A nanobody against an XRE family transcriptional regulator from Pedobacter

The nanobody covers a short helix of this Pedobacter XRE family regulator and the loops on either side. One loop is rich in lysine and arginine, the helix is largely polar, and the other loop presents aromatic and aliphatic side chains.

The target sequence is: MKYKEMKLTFGQKFVLLRQIADRTEAETALLLKKRLDSYLKHEADFLYPTEALLRRTASLYGLSYQELLEFGEFD

The starting nanobody is: DVQLQESGGGSVQAGGSLTLSCTASGLVSGIDDMGWYRQAPGKERELIATINSGGIPKYKDSVQGRFIITRDNTGDNTKSTVTLQMNRLKPEDTAVYYCNTEDQERDESTWGQGTRVTVSS

Predicted starting complex, target first:
Amino acid sequence: MKYKEMKLTFGQKFVLLRQIADRTEAETALLLKKRLDSYLKHEADFLYPTEALLRRTASLYGLSYQELLEFGEFD
Amino acid sequence: DVQLQESGGGSVQAGGSLTLSCTASGLVSGIDDMGWYRQAPGKERELIATINSGGIPKYKDSVQGRFIITRDNTGDNTKSTVTLQMNRLKPEDTAVYYCNTEDQERDESTWGQGTRVTVSS
């Protein structure tokens, strides 16, 4: 039987990376230079992130842009 | 600056339908998402539906399948209009509905004045 890998939404990636880093939503929004209400929309998948936000997020967590896009796809 | 014009609220019996409209004007070229929050008496304001510039909607589970959000960016770049078709309304849908815009580049959000919706049993 062949299993399909789970594909994470961007919101799920934001939540997991933040939890791994042991930060609050507010701390993370500040580090990403975003209003908290906007950042929470991203975590809930109500707002699609810009490439600029994704690149800042990758940098925040020590990832390349490509590593962020692949986060959770092969773990 | 972005200015919002809301319309469409009112009273309806349970099972009925209402359509809300929200038109953004001013600096609308930077708006990523538009949508609605609602706030029932005694409760926190909750996000219920959004639609991005590409027309992709997202819904809170409580309204999924009953509410339909659409966005019309046609014409010039001076206005953007979203419509929320609310079907099979329930008394728990009674709230003030607030149109909201999101501009990620400017890290700005604009709110409408609120539109009252009352659903009687």

Both chains are numbered sequentially, without an antibody numbering scheme. All structures and outcomes here are predictions, with no affinity measurement behind them. Each variant is made from, and compared with, the best design so far, called the template. Edits always refer to the nanobody.

The first variant is Asp107Asn, in CDR3. The aspartate forms salt bridges with target Lys34 and Arg35 and hydrogen bonds to the Arg35 backbone. The edit is predicted to be beneficial and enters the template. Asparagine keeps the backbone bonds but gives up the salt bridges, so the contacts alone do not explain the gain. Exposed ion pairs may barely repay the cost of displacing water.

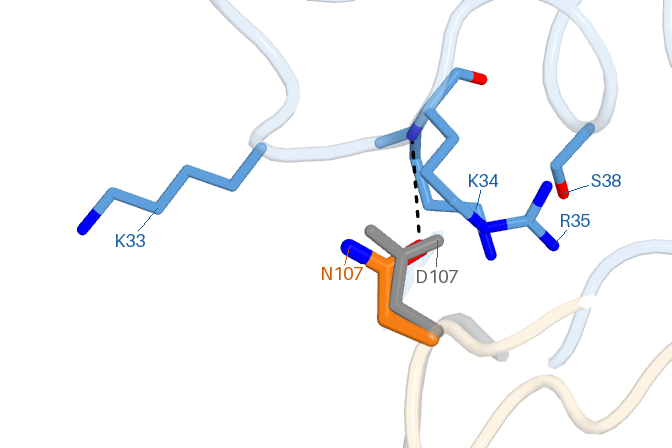
Asp107Asn beside target Lys33, Lys34, Arg35 and Ser38, with the old side chain gray, the new one orange and target residues blue. Throughout, dashed lines are the polar contacts of just the one model drawn; the discussion ignores those that don't recur across predictions.

Gln104His replaces a CDR3 glutamine that hydrogen bonds to target His42 and the Tyr48 backbone while resting against target Leu47 and Thr50. It is predicted to be severely damaging. No reliable binding arrangement emerges, perhaps because a rigid ring cannot reproduce the reach and bonding geometry of the amide.

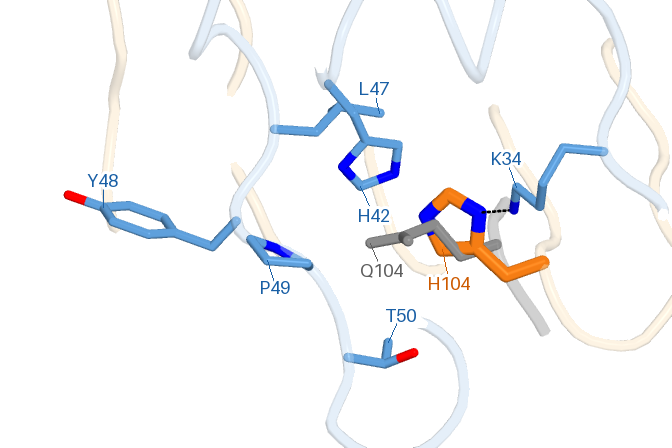
Gln104His near target His42, Leu47, Tyr48 and Thr50.

In CDR2, Tyr59Glu alters a residue that only grazes target Phe46. The change is predicted to be neutral, and the template stays. Glutamate is just as peripheral, which probably explains why a new charge matters so little.

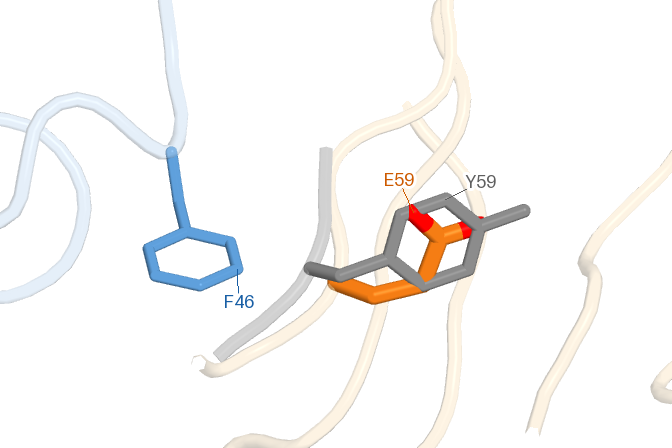
Tyr59Glu near target Phe46.

Its neighbor Lys58 lies against target Phe46 and hydrogen bonds to the Asp45 backbone. Lys58Trp is predicted to be strongly deleterious. The nanobody finds no convincing placement, suggesting that a bulky indole fits poorly where a slender, flexible chain lay.

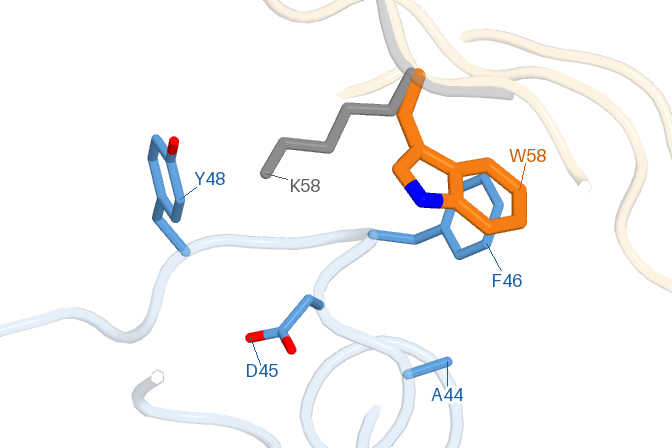
Lys58Trp, overlaid on the template's pose, near target Asp45 and Phe46.

The next variant combines Tyr59Leu with Ser109Ala. The tyrosine skims target Phe46, and the CDR3 serine skims target Arg35 and Asp37. The pair is predicted to be highly advantageous, and both edits join the template. The new residues remain marginal, although nanobody Asn107 now leans on target Lys34. So small a change in contacts hardly accounts for the gain, and this comparison cannot divide the credit.

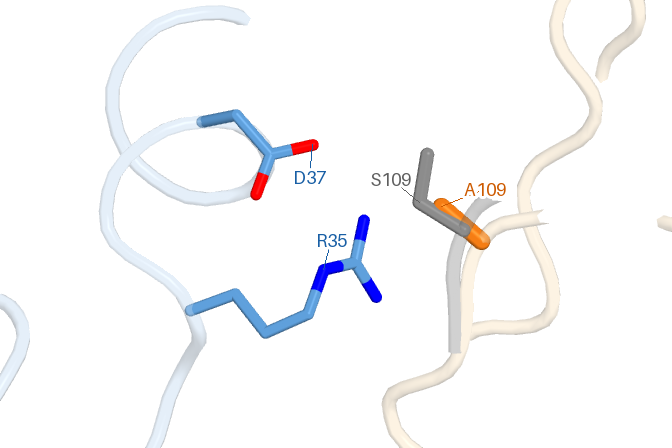
Ser109Ala near target Arg35 and Asp37.

Ala109Tyr puts a large ring in place of the alanine at the edge of target Arg35 and Asp37. It is predicted to be very damaging. Tyrosine packs against target Arg35 and Ser38 and hydrogen bonds to the latter. However, nanobody Tyr37 and Asn100 lose their contacts with target Lys41, and nanobody Glu102 loses its salt bridge to Arg35. The ring seems to make its own contacts at the expense of more valuable ones.

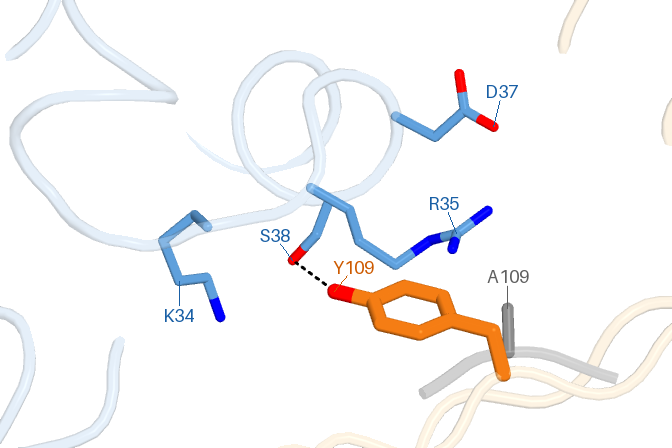
Ala109Tyr near target Arg35, Asp37 and Ser38.

Asn107Asp and Ala109Ser together restore the starting CDR3. In the template, Asn107 bonds to the backbone of target Lys33 and Arg35 and touches Lys34, while Ala109 brushes Arg35 and Asp37. The reversal is predicted to be deleterious. Aspartate recovers its salt bridges but lacks the Lys33 bond, and serine stays peripheral. Either edit could be responsible, but again the extra ion pairs do not yield a better design.

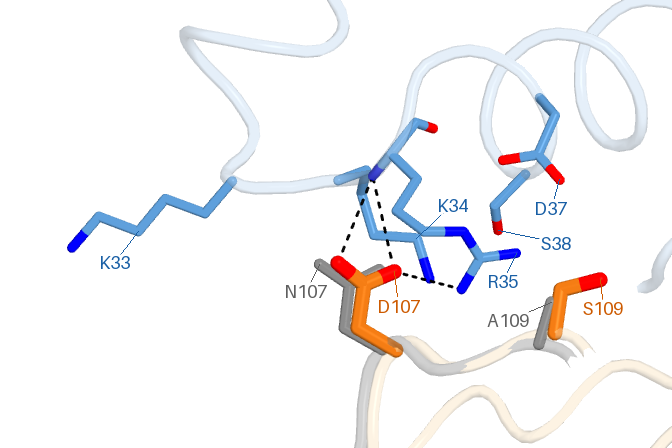
Asn107Asp and Ala109Ser near target Lys33, Lys34, Arg35 and Asp37.

Glu102Trp replaces a well-connected CDR3 residue. The glutamate forms salt bridges with target Arg35 and Lys41, hydrogen bonds to Ser38 and touches target Leu47, although it also sits near the like-charged Asp37. The edit is predicted to be severely deleterious. No dependable complex is obtained, probably because tryptophan both removes the charge and crowds a polar site.

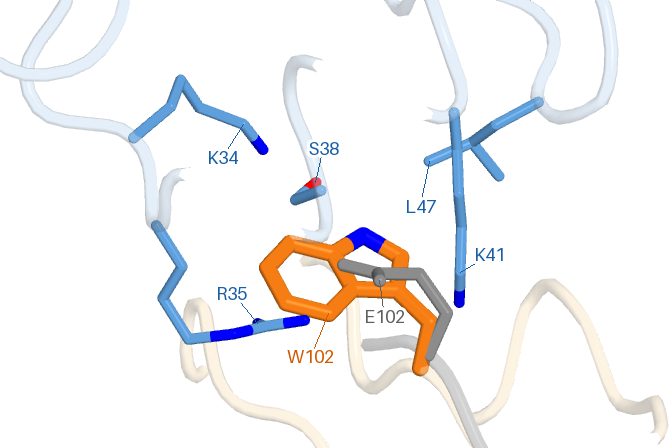
Glu102Trp, overlaid on the template's pose, near target Arg35, Ser38, Lys41 and Leu47.

Lys58Tyr is paired with Asn107Lys. Lys58 rests on target Asp45 and Phe46, and Asn107 holds the backbone of the basic loop. This combination is predicted to be highly damaging. The nanobody's position becomes uncertain. A ring at 58 may fit badly, or a lysine at 107 may be repelled by target Lys34 and Arg35, but the effects cannot be separated.

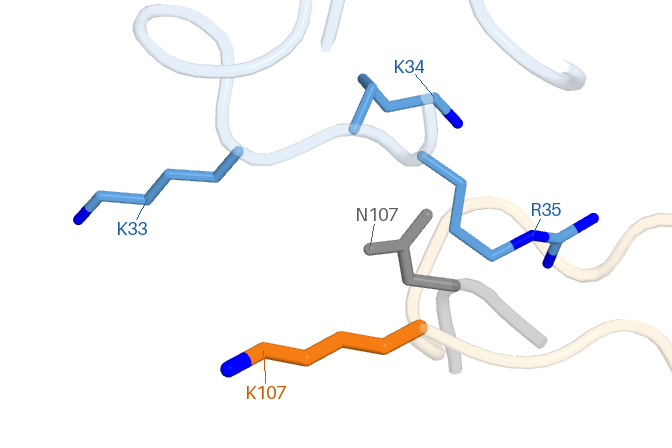
Asn107Lys near target Lys33, Lys34 and Arg35.

Lys58Asn with Asn107Thr changes the same contacts, at target Asp45 and Phe46 and along the basic loop, using small polar residues. The result is predicted to be strongly deleterious. Asn58 still touches Phe46 and bonds to the Asp45 backbone, but Thr107 scarcely reaches Arg35, and the nanobody shifts. New contacts form, including a hydrogen bond from its Tyr37 to target Lys41, while its Asn100 and Gln104 lose their bonds to Lys41 and His42. Either edit may have loosened the original arrangement.

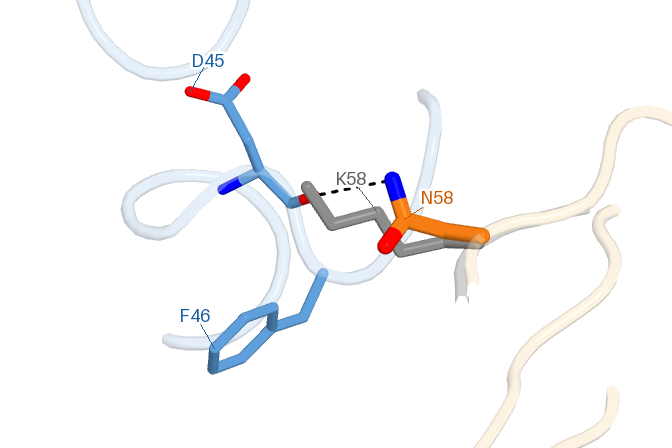
Lys58Asn near target Asp45 and Phe46, with the old binder overlaid on the new pose.

Another variant carries Asp32Val and Thr50Ser. Asp32, in CDR1, grazes target Leu47, while the nanobody's Thr50, in CDR2, packs against target Phe46 and bonds to its backbone. The pair is predicted to be damaging. Valine makes no consistent contact, serine keeps the threonine's interactions, and nanobody Asn107 leaves target Lys34. The missing threonine methyl might matter, but the contacts offer no clear cause.

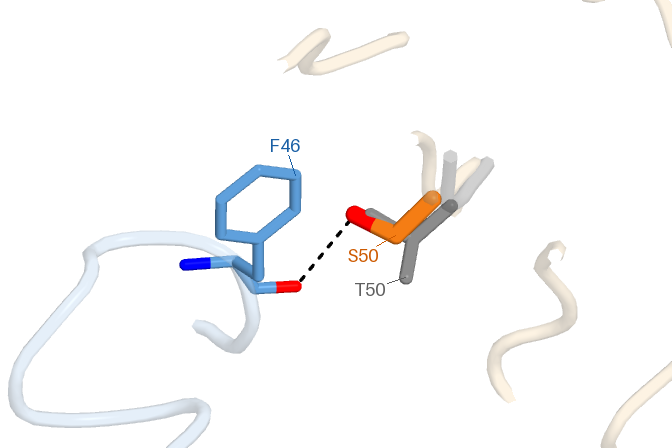
Thr50Ser beside target Phe46.

Ala109Gly removes the methyl group that brushes target Arg35 and Asp37. It is predicted to be tolerated, with no clear gain, so alanine stays. Glycine only skims Arg35, while nanobody Glu102 settles against target Ser38 and away from Asp37. The methyl itself appears to add little.

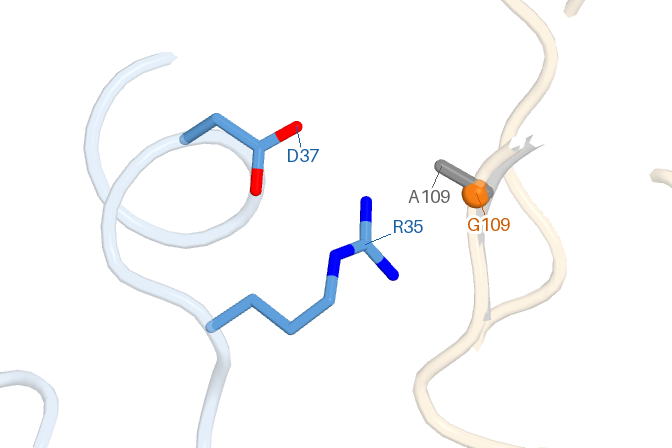
Ala109Gly near target Arg35 and Asp37.

Gln104Glu keeps the shape of the glutamine that links target His42, Leu47, Tyr48 and Thr50, but adds a charge. The edit is predicted to be very damaging. Glutamate retains the His42 and Leu47 contacts and gains a salt bridge to target Lys34 and hydrogen bonds to target Thr50, yet loses the bond to the Tyr48 backbone. A carboxylate cannot donate a hydrogen bond as an amide does, and may be costly to bury here.

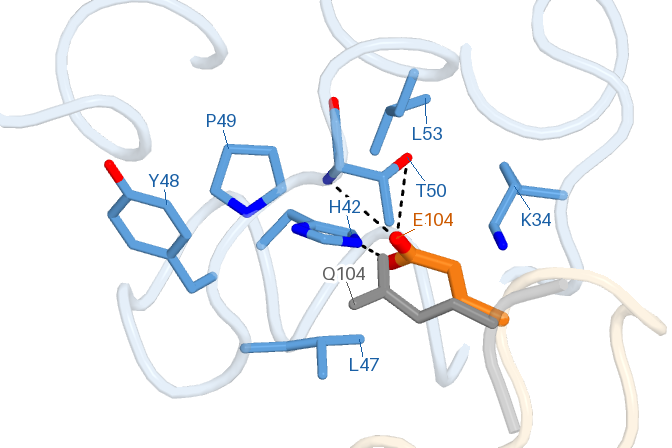
Gln104Glu near target Lys34, His42, Leu47, Tyr48 and Thr50.

Glu102Asp shortens the acid that bridges target Arg35 and Lys41 and touches target Leu47. It is predicted to be deleterious. The salt bridges and the bond to target Ser38 survive, but the Leu47 contact disappears. Length therefore seems to matter along with charge.

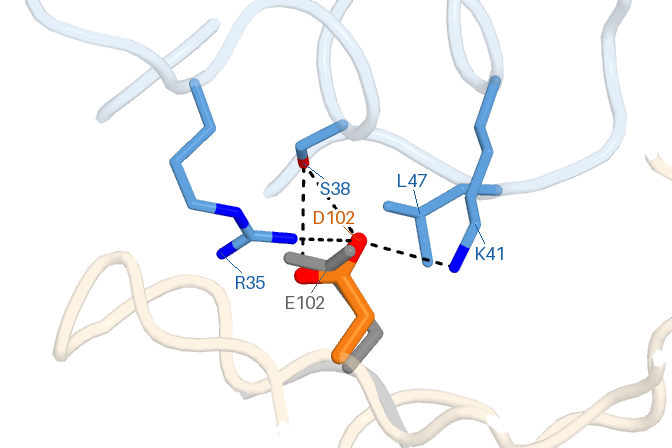
Glu102Asp near target Arg35, Ser38, Lys41 and Leu47.

Asp33Val and Asp103Asn each remove an acid. Asp33, in CDR1, lightly touches target Phe46 and Leu47, and Asp103, in CDR3, lightly touches target Arg35. The variant is predicted to be advantageous and becomes the template. Val33 packs against target Leu47, while Asn103 has no lasting contact. Nanobody Glu102 gains packing with target Ser38, and Asn107 loses it with Lys34. Valine is a plausible match for a hydrophobic patch, though neither edit is tested alone.

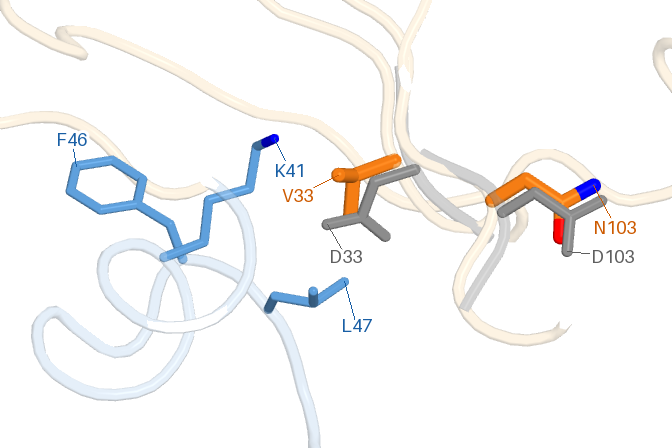
Asp33Val and Asp103Asn with target Lys41, Phe46 and Leu47.

Gln104Tyr exchanges the amide that bonds to target His42 and the Tyr48 backbone for a phenol. It is predicted to be severely deleterious. No credible pose results. Like histidine and glutamate, tyrosine presumably cannot match glutamine's combination of size, neutrality and hydrogen bonding.

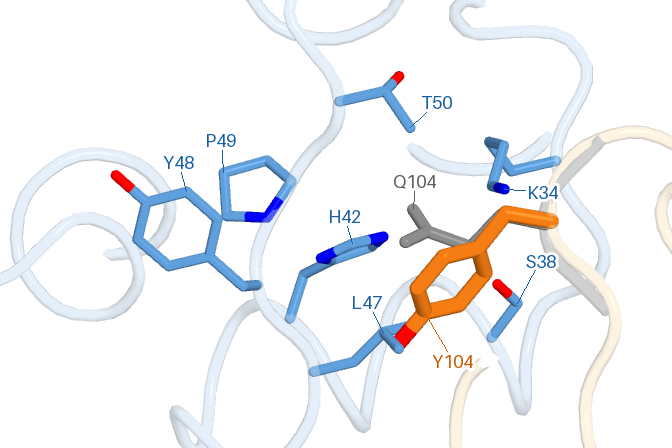
Gln104Tyr, overlaid on the template's pose, near target His42, Leu47, Tyr48 and Thr50.

Ala109Ser, now on its own, adds a hydroxyl to the alanine bordering target Arg35 and Asp37. The edit is predicted to be damaging. Serine bonds to Asp37 and packs against Arg35, and nanobody Val33 and Asn107 gain some packing. However, Glu102 loses its salt bridge to target Arg35, and Asn107 loses a backbone bond to it. As with tyrosine, a residue that engages the target here appears to disturb its neighbors.

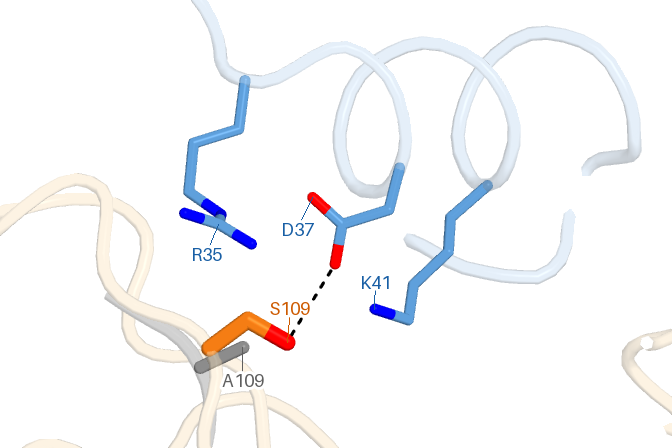
Ala109Ser near target Arg35, Asp37 and Lys41.

The best design overall carries Asp33Val, Tyr59Leu, Asp103Asn, Asp107Asn and Ser109Ala. It is predicted to be a large improvement on the start, although confidence in its modelled interface is only moderate.

Its sequence is: DVQLQESGGGSVQAGGSLTLSCTASGLVSGIDVMGWYRQAPGKERELIATINSGGIPKLKDSVQGRFIITRDNTGDNTKSTVTLQMNRLKPEDTAVYYCNTENQERNEATWGQGTRVTVSS

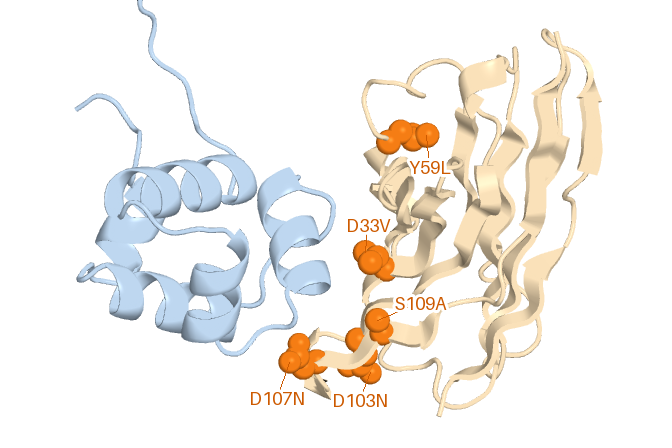
The final complex, with the target pale blue, the nanobody pale orange and side chains that differ from the start as orange spheres.

The predictions favor a binder built around Glu102 and Gln104. Position 102 needs an acid long enough to pair with target Arg35 and Lys41 while reaching target Leu47. Position 104 needs a neutral amide linking target His42 to the Tyr48 backbone. Along the target's basic loop, backbone bonding through Asn107 is preferred to the salt bridges of aspartate, and position 109 does best with alanine or glycine.

At the target's hydrophobic patch, the favored design lays Lys58 and Thr50 against Phe46 and Val33 against Leu47, though the evidence for threonine and valine comes from paired edits. Nanobody Tyr37 and Asn100, never varied, hold target Lys41, and position 59 appears permissive. The predictions argue against large rings at 58, 102, 104 and 109, a negative charge at 104, and new polar contacts that come at the cost of the network around target Arg35 and Lys41.